Interviewer: The target is a peptidylprolyl isomerase from Flavobacteriaceae: MKKLFTIIVLFIGVTTYSQDPLLQNSNAKVEMEAKELTNQYTAKLSLTGEQQLLFEQKVAEFLISRNKIEAKYSGKEKLNKLYKLQKEETAEMNDILTRPQLEVYKRVKLKFQPLDEVKTE

The starting nanobody, numbered sequentially along its chain, is: QVQLQESGGGLVQPGGSLRLSCAASGDISSLKYMGWYRQSPGKQRELVATIFRSGSTLHVYSVKGRFTISRENAKNAWYLQMNSLKPEDTGVYYCHALSGDYGGSWGQGTQVTVSS

Designer: All structures and binding effects here are computed predictions, not laboratory measurements.

Interviewer: Is the variant with phenylalanine 52 to leucine and leucine 58 to phenylalanine a predicted gain or loss for binding?

Designer: Seemingly a loss. In the binder's CDR2, Phe52 rests against the target's Asp95 and Ile96, and Leu58 against its Gln57 and Lys58. The variant has no reliable pose to show which swap is responsible, and the starting design remains the parent sequence.

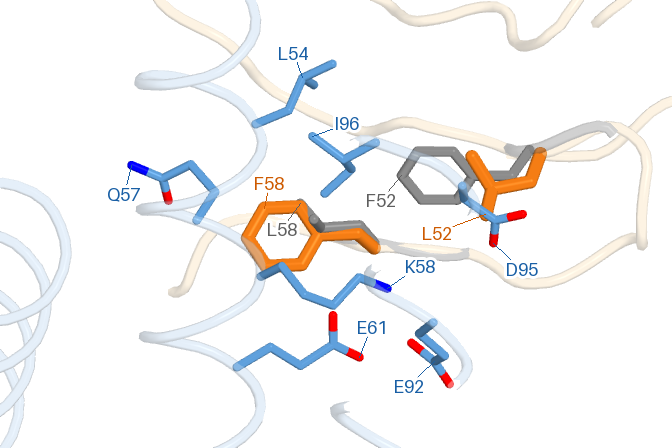
Phenylalanine 52 to leucine and leucine 58 to phenylalanine, overlaid on the earlier pose near target Lys58 and Asp95, with old side chains gray, new ones orange and target residues blue. In every panel, a dashed line is a polar contact in that particular model; a bond that most other predictions lack is treated as absent in the text.

Interviewer: Which way does predicted affinity move with tyrosine 33 to asparagine and leucine 58 to isoleucine?

Designer: Upward, and both swaps are kept. In CDR1, Tyr33 lies against target Glu50 and Leu54, whereas the smaller Asn33 hydrogen-bonds to target Asp95's backbone. Ile58 meets target Leu22. The pose shifts: binder Lys32 gains hydrogen bonds to target Asn94, while binder Ser54 and Ser56 lose theirs to target Asp95. Neither swap can take sole credit.

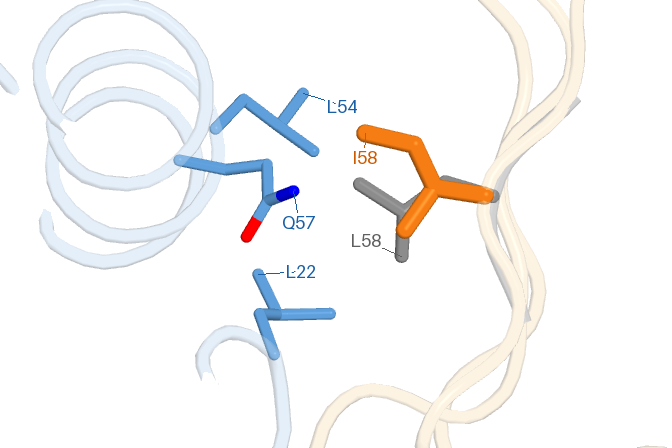
Leucine 58 to isoleucine near target Leu22, Leu54 and Gln57, with the old binder overlaid on the new pose.

Interviewer: In what direction, if any, does serine 54 to arginine move modelled binding?

Designer: It stays about level. In CDR2, Ser54 only grazes target Asp95, and Arg54 forms a salt bridge with it. The charges match, yet that brings no clear benefit, so the parent sequence stands.

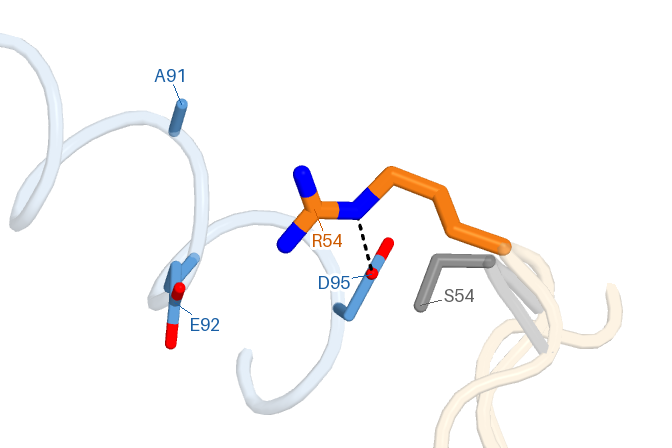
Serine 54 to arginine beside target Ala91, Glu92 and Asp95.

Interviewer: What does serine 54 to arginine together with leucine 98 to phenylalanine do to predicted affinity?

Designer: Raises it, and both carry forward. Arg54 lies against target Asp95 and hydrogen-bonds to it through its own backbone. In CDR3, Phe98 keeps leucine's contacts with target Gln51, Ile96 and Leu97 and adds Thr98. Since arginine alone changes little, the broader ring probably supplies the gain, at least alongside Arg54.

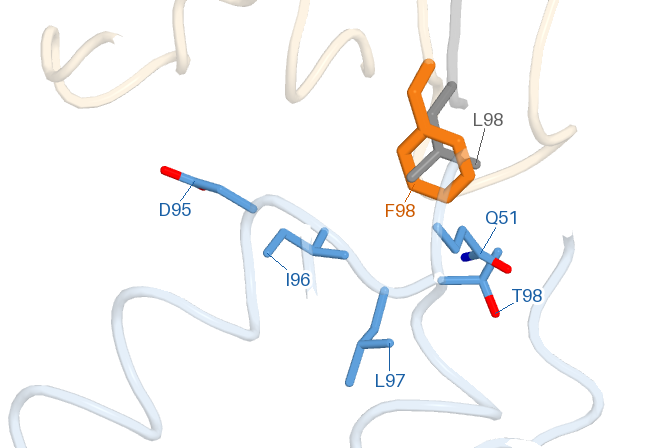
Leucine 98 to phenylalanine among target Gln51, Ile96, Leu97 and Thr98.

Interviewer: How does computed binding shift, if at all, with phenylalanine 52 to leucine alone?

Designer: It shifts upward, giving a new parent sequence. Phe52 touches target Leu54, Lys58 and Ile96; Leu52 instead touches target Glu92 and Asp95. Binder Arg53 gains a backbone hydrogen bond to that aspartate, and framework Leu47 meets target Leu53 and Leu54, though CDR3 loses its links to target Arg99. The smaller side chain may let CDR2 settle better. The earlier loss involving this swap comes with a different parent and a second swap.

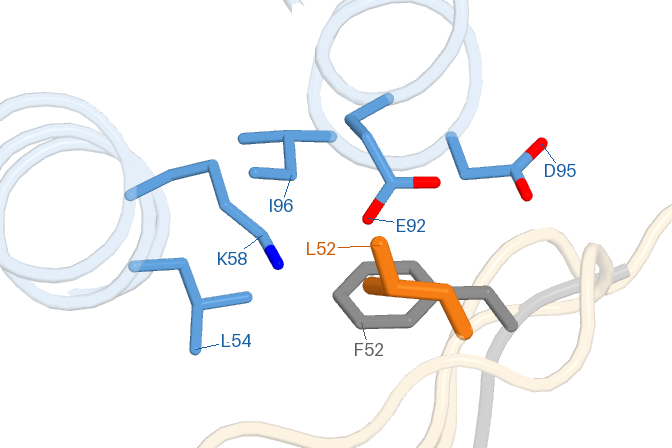
Phenylalanine 52 to leucine among target Leu54, Glu92, Asp95 and Ile96.

Interviewer: Is serine 56 to threonine with histidine 96 to serine a predicted gain or loss?

Designer: A loss, so neither stays. Thr56 preserves serine's hydrogen bond to target Glu92. In CDR3, however, Ser96 gives up histidine's contact with target Glu50, and binder Ile58 leaves target Leu54. Lost packing is a plausible cause, though the swaps aren't separated.

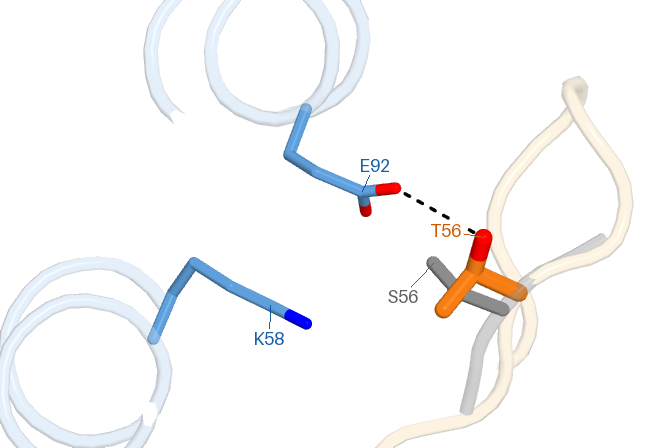
Serine 56 to threonine near target Lys58 and Glu92.

Interviewer: Which way does expected affinity go with asparagine 33 to serine and arginine 53 to isoleucine?

Designer: Sharply downward, with no dependable pose. In the parent sequence, Asn33 bonds to target Asp95's backbone, and Arg53 in CDR2 forms a salt bridge with its side chain. Serine is shorter and isoleucine uncharged, so either could weaken that hold.

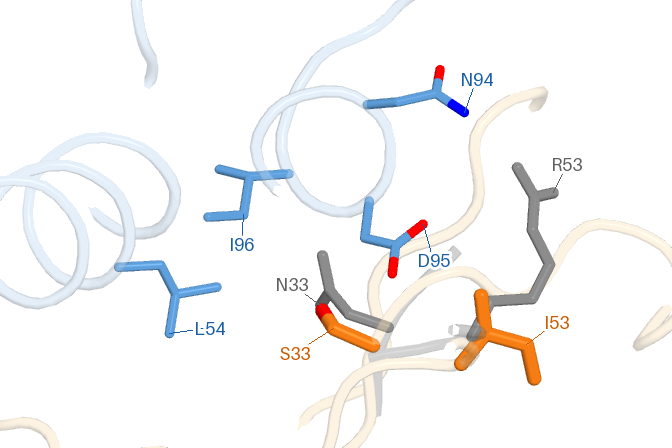
Asparagine 33 to serine and arginine 53 to isoleucine near target Asn94, Asp95 and Ile96.

Interviewer: In what direction, if any, do arginine 53 to aspartate and phenylalanine 98 to asparagine move predicted binding?

Designer: Far downward. Asp53 keeps the backbone hydrogen bond to target Asp95, but replaces the salt bridge with a like charge. Asn98 loses the ring's packing against target Gln51 and Leu97. Repulsion and lost packing could both contribute.

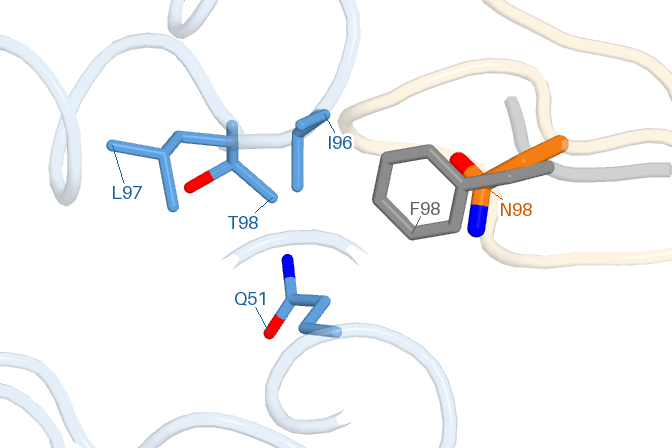
Phenylalanine 98 to asparagine near target Gln51, Ile96 and Leu97.

Interviewer: What do serine 56 to asparagine and glycine 100 to phenylalanine do to modelled affinity?

Designer: Reduce it greatly. Ser56 hydrogen-bonds to target Glu92, while Gly100 in CDR3 just brushes target Thr98. The loop may need glycine's flexibility or small size, but the variant's placement is too uncertain to tell.

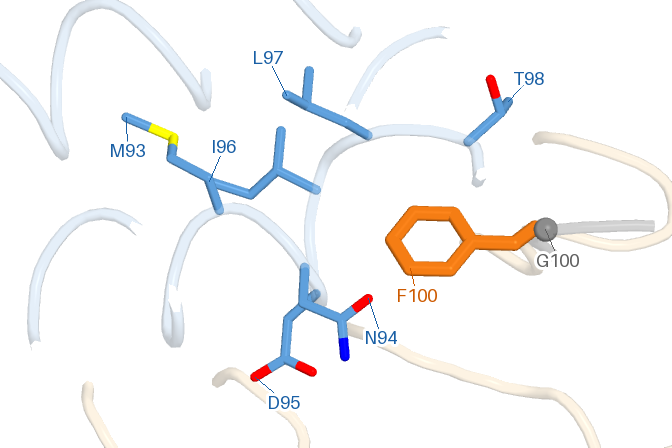
Glycine 100 to phenylalanine near target Asn94, Leu97 and Thr98.

Interviewer: How does predicted binding shift with asparagine 33 to phenylalanine and arginine 54 to aspartate?

Designer: It shifts steeply downward. Phe33 trades the hydrogen bond to target Asp95's backbone for packing against target Gln51, Leu54 and Ile96. In the parent sequence, Arg54 now lies along target Ala91, Glu92 and Asp95, with a salt bridge to Glu92. Asp54 gives that up and brings a negative charge near target Asp95. Binder Arg53 and Ser56 also lose hydrogen bonds.

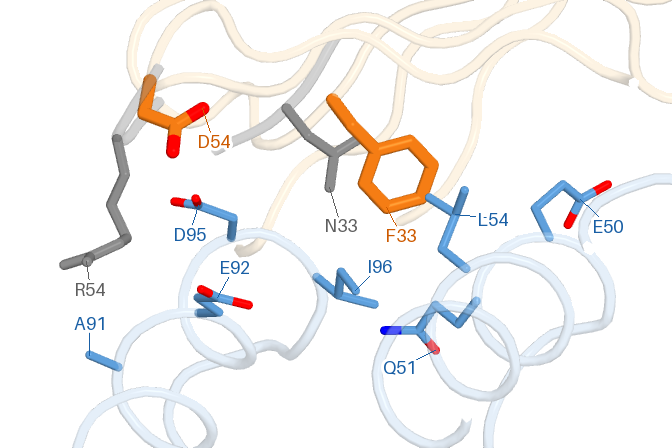
Asparagine 33 to phenylalanine and arginine 54 to aspartate near target Gln51, Glu92 and Asp95.

Interviewer: Is arginine 54 to tryptophan with phenylalanine 98 to isoleucine a computed gain or loss?

Designer: A large loss, and no trustworthy pose emerges. Tryptophan cannot reproduce the salt bridge to target Glu92, and isoleucine offers target Gln51 and Leu97 less surface than the ring. Either could matter.

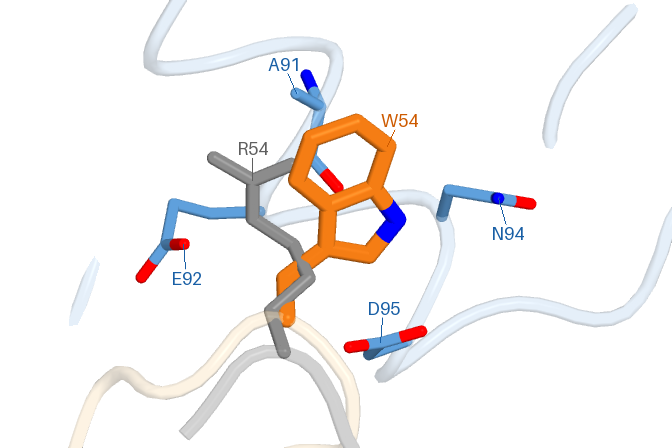
Arginine 54 to tryptophan, overlaid on the earlier pose near target Glu92 and Asp95.

Interviewer: Which way does predicted affinity move with leucine 31 to phenylalanine and isoleucine 58 to phenylalanine?

Designer: Downward. Position 31 in CDR1 makes no lasting contact either way. Ile58 sits against target Leu54, Gln57 and Lys58, and Phe58 loses the lysine. Despite new contacts elsewhere in CDR2, framework Leu47 and Trp106 part from the target. Both variants with Phe58 fare worse, hinting that a ring fits poorly, but each includes another swap.

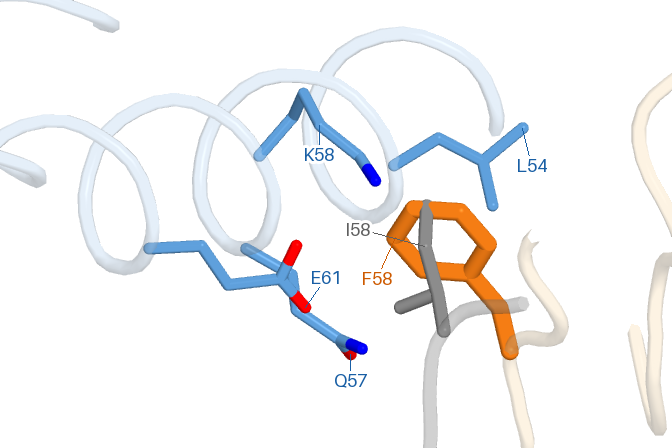
Isoleucine 58 to phenylalanine beside target Leu54, Gln57 and Lys58.

Interviewer: In what direction, if any, do arginine 54 to methionine and phenylalanine 98 to valine move expected binding?

Designer: Far downward, leaving the pose unresolved. Methionine has much of arginine's length but no charge for target Glu92, and valine probably covers less of target Gln51 and Leu97.

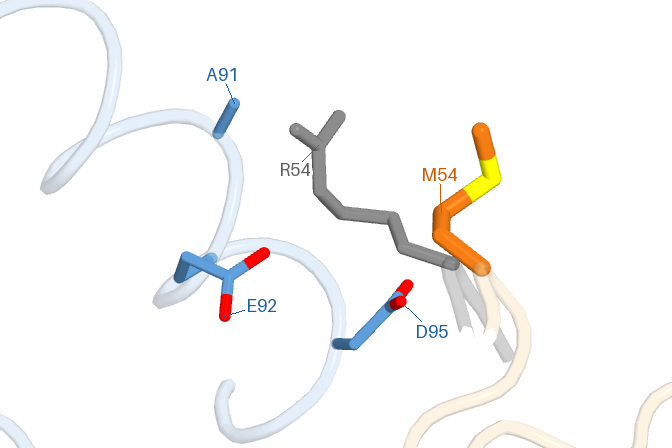
Arginine 54 to methionine, overlaid on the earlier pose near target Ala91, Glu92 and Asp95.

Interviewer: What does asparagine 33 to phenylalanine alone do to predicted affinity?

Designer: Reduces it severely, so this swap needs no partner to do harm. The ring again touches target Gln51, Leu54 and Ile96, but both position 33 and binder Arg53 lose hydrogen bonds to target Asp95. Added packing apparently cannot replace that polar anchoring, which fits the earlier gain when asparagine replaces tyrosine.

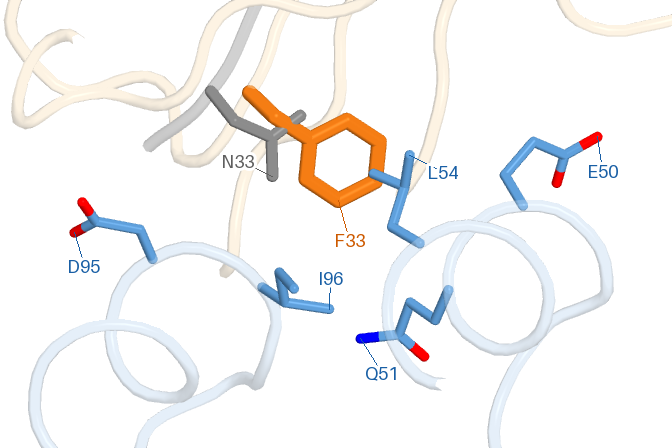
Asparagine 33 to phenylalanine among target Gln51, Leu54, Asp95 and Ile96.

Interviewer: How does modelled binding shift with serine 56 to tyrosine and threonine 57 to tryptophan?

Designer: It shifts far downward. Tyr56 touches target Glu92 without serine's hydrogen bond, and binder Arg54 loses its salt bridge there. Thr57 only skims target Lys58 and Glu61, and Trp57 finds no stable contact. The extra bulk may disturb how CDR2 sits.

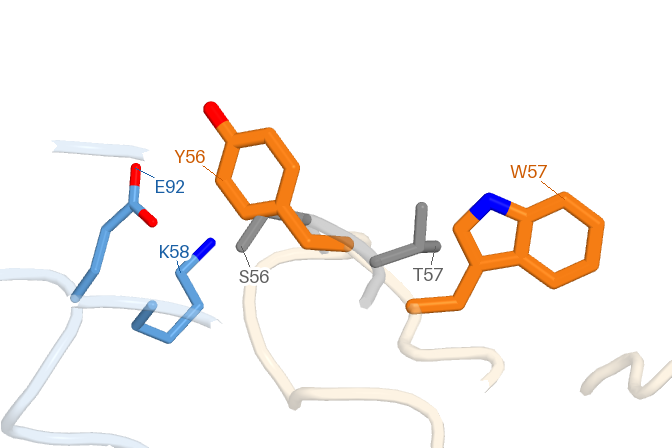
Serine 56 to tyrosine and threonine 57 to tryptophan near target Lys58 and Glu92.

Interviewer: Is arginine 54 to phenylalanine with phenylalanine 98 to threonine a predicted gain or loss?

Designer: A heavy loss, without a credible pose. The charge facing target Glu92 disappears along with the ring against target Gln51 and Leu97, so their separate costs are unknown.

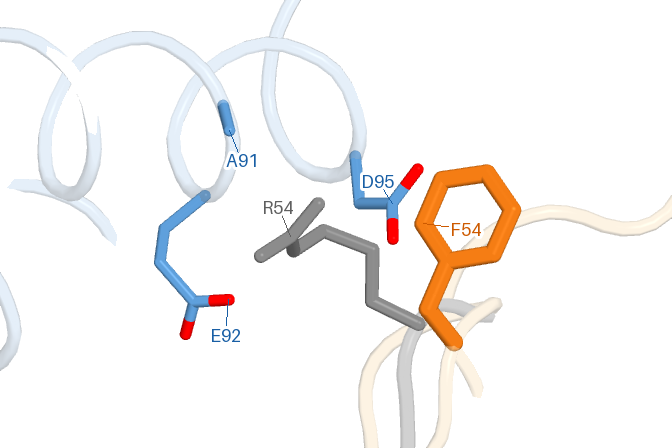
Arginine 54 to phenylalanine, overlaid on the earlier pose near target Glu92 and Asp95.

Interviewer: Which way does computed affinity go with leucine 52 to lysine?

Designer: Sharply downward. Leu52 nestles against target Glu92 and Asp95, so a positive charge might look suitable, yet the variant has no convincing pose. Lysine may be hard to bury there, or may clash electrostatically with binder Arg53 and Arg54; the contacts don't settle it.

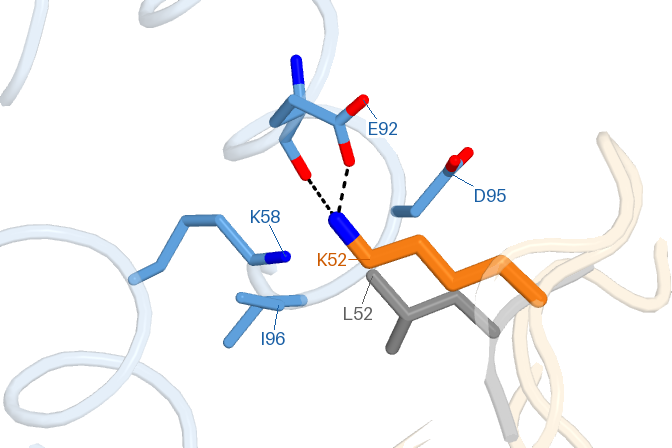
Leucine 52 to lysine near target Lys58, Glu92 and Asp95.

Interviewer: Which design comes out best overall?

Designer: The one carrying Asn33, Leu52, Arg54, Ile58 and Phe98. It is predicted to bind far better than the start, with a confidently modelled interface.

Its sequence is: QVQLQESGGGLVQPGGSLRLSCAASGDISSLKNMGWYRQSPGKQRELVATILRRGSTIHVYSVKGRFTISRENAKNAWYLQMNSLKPEDTGVYYCHAFSGDYGGSWGQGTQVTVSS

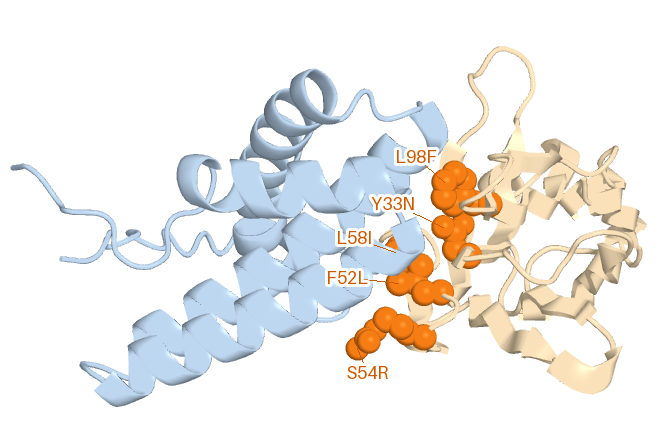
The final complex, with the target pale blue, the binder pale orange and side chains differing from the start as orange spheres.

Interviewer: What does this target want from a binder?

Designer: The predictions favor a polar grip on the helical stretch around target Glu92 to Asp95. Binder Lys32 and Asn33 hydrogen-bond to its backbone, Arg53 and Arg54 pair with its acids, and the small hydroxyl side chain of Ser56 bonds to Glu92. Among them, binder position 52 does best with leucine.

Packing completes the interface: binder Phe98 against target Gln51 and Leu97, binder Leu47 and Ile58 around target Leu54, and binder Tyr37, His96 and Trp106 against target Glu50.

The clearest things to avoid in the binder are phenylalanine at 33 and lysine at 52. The predictions also disfavor acidic or uncharged replacements for the arginines at 53 and 54, smaller residues at 96 and 98, and added bulk at 56 to 58 or 100, though those warnings rest on paired swaps.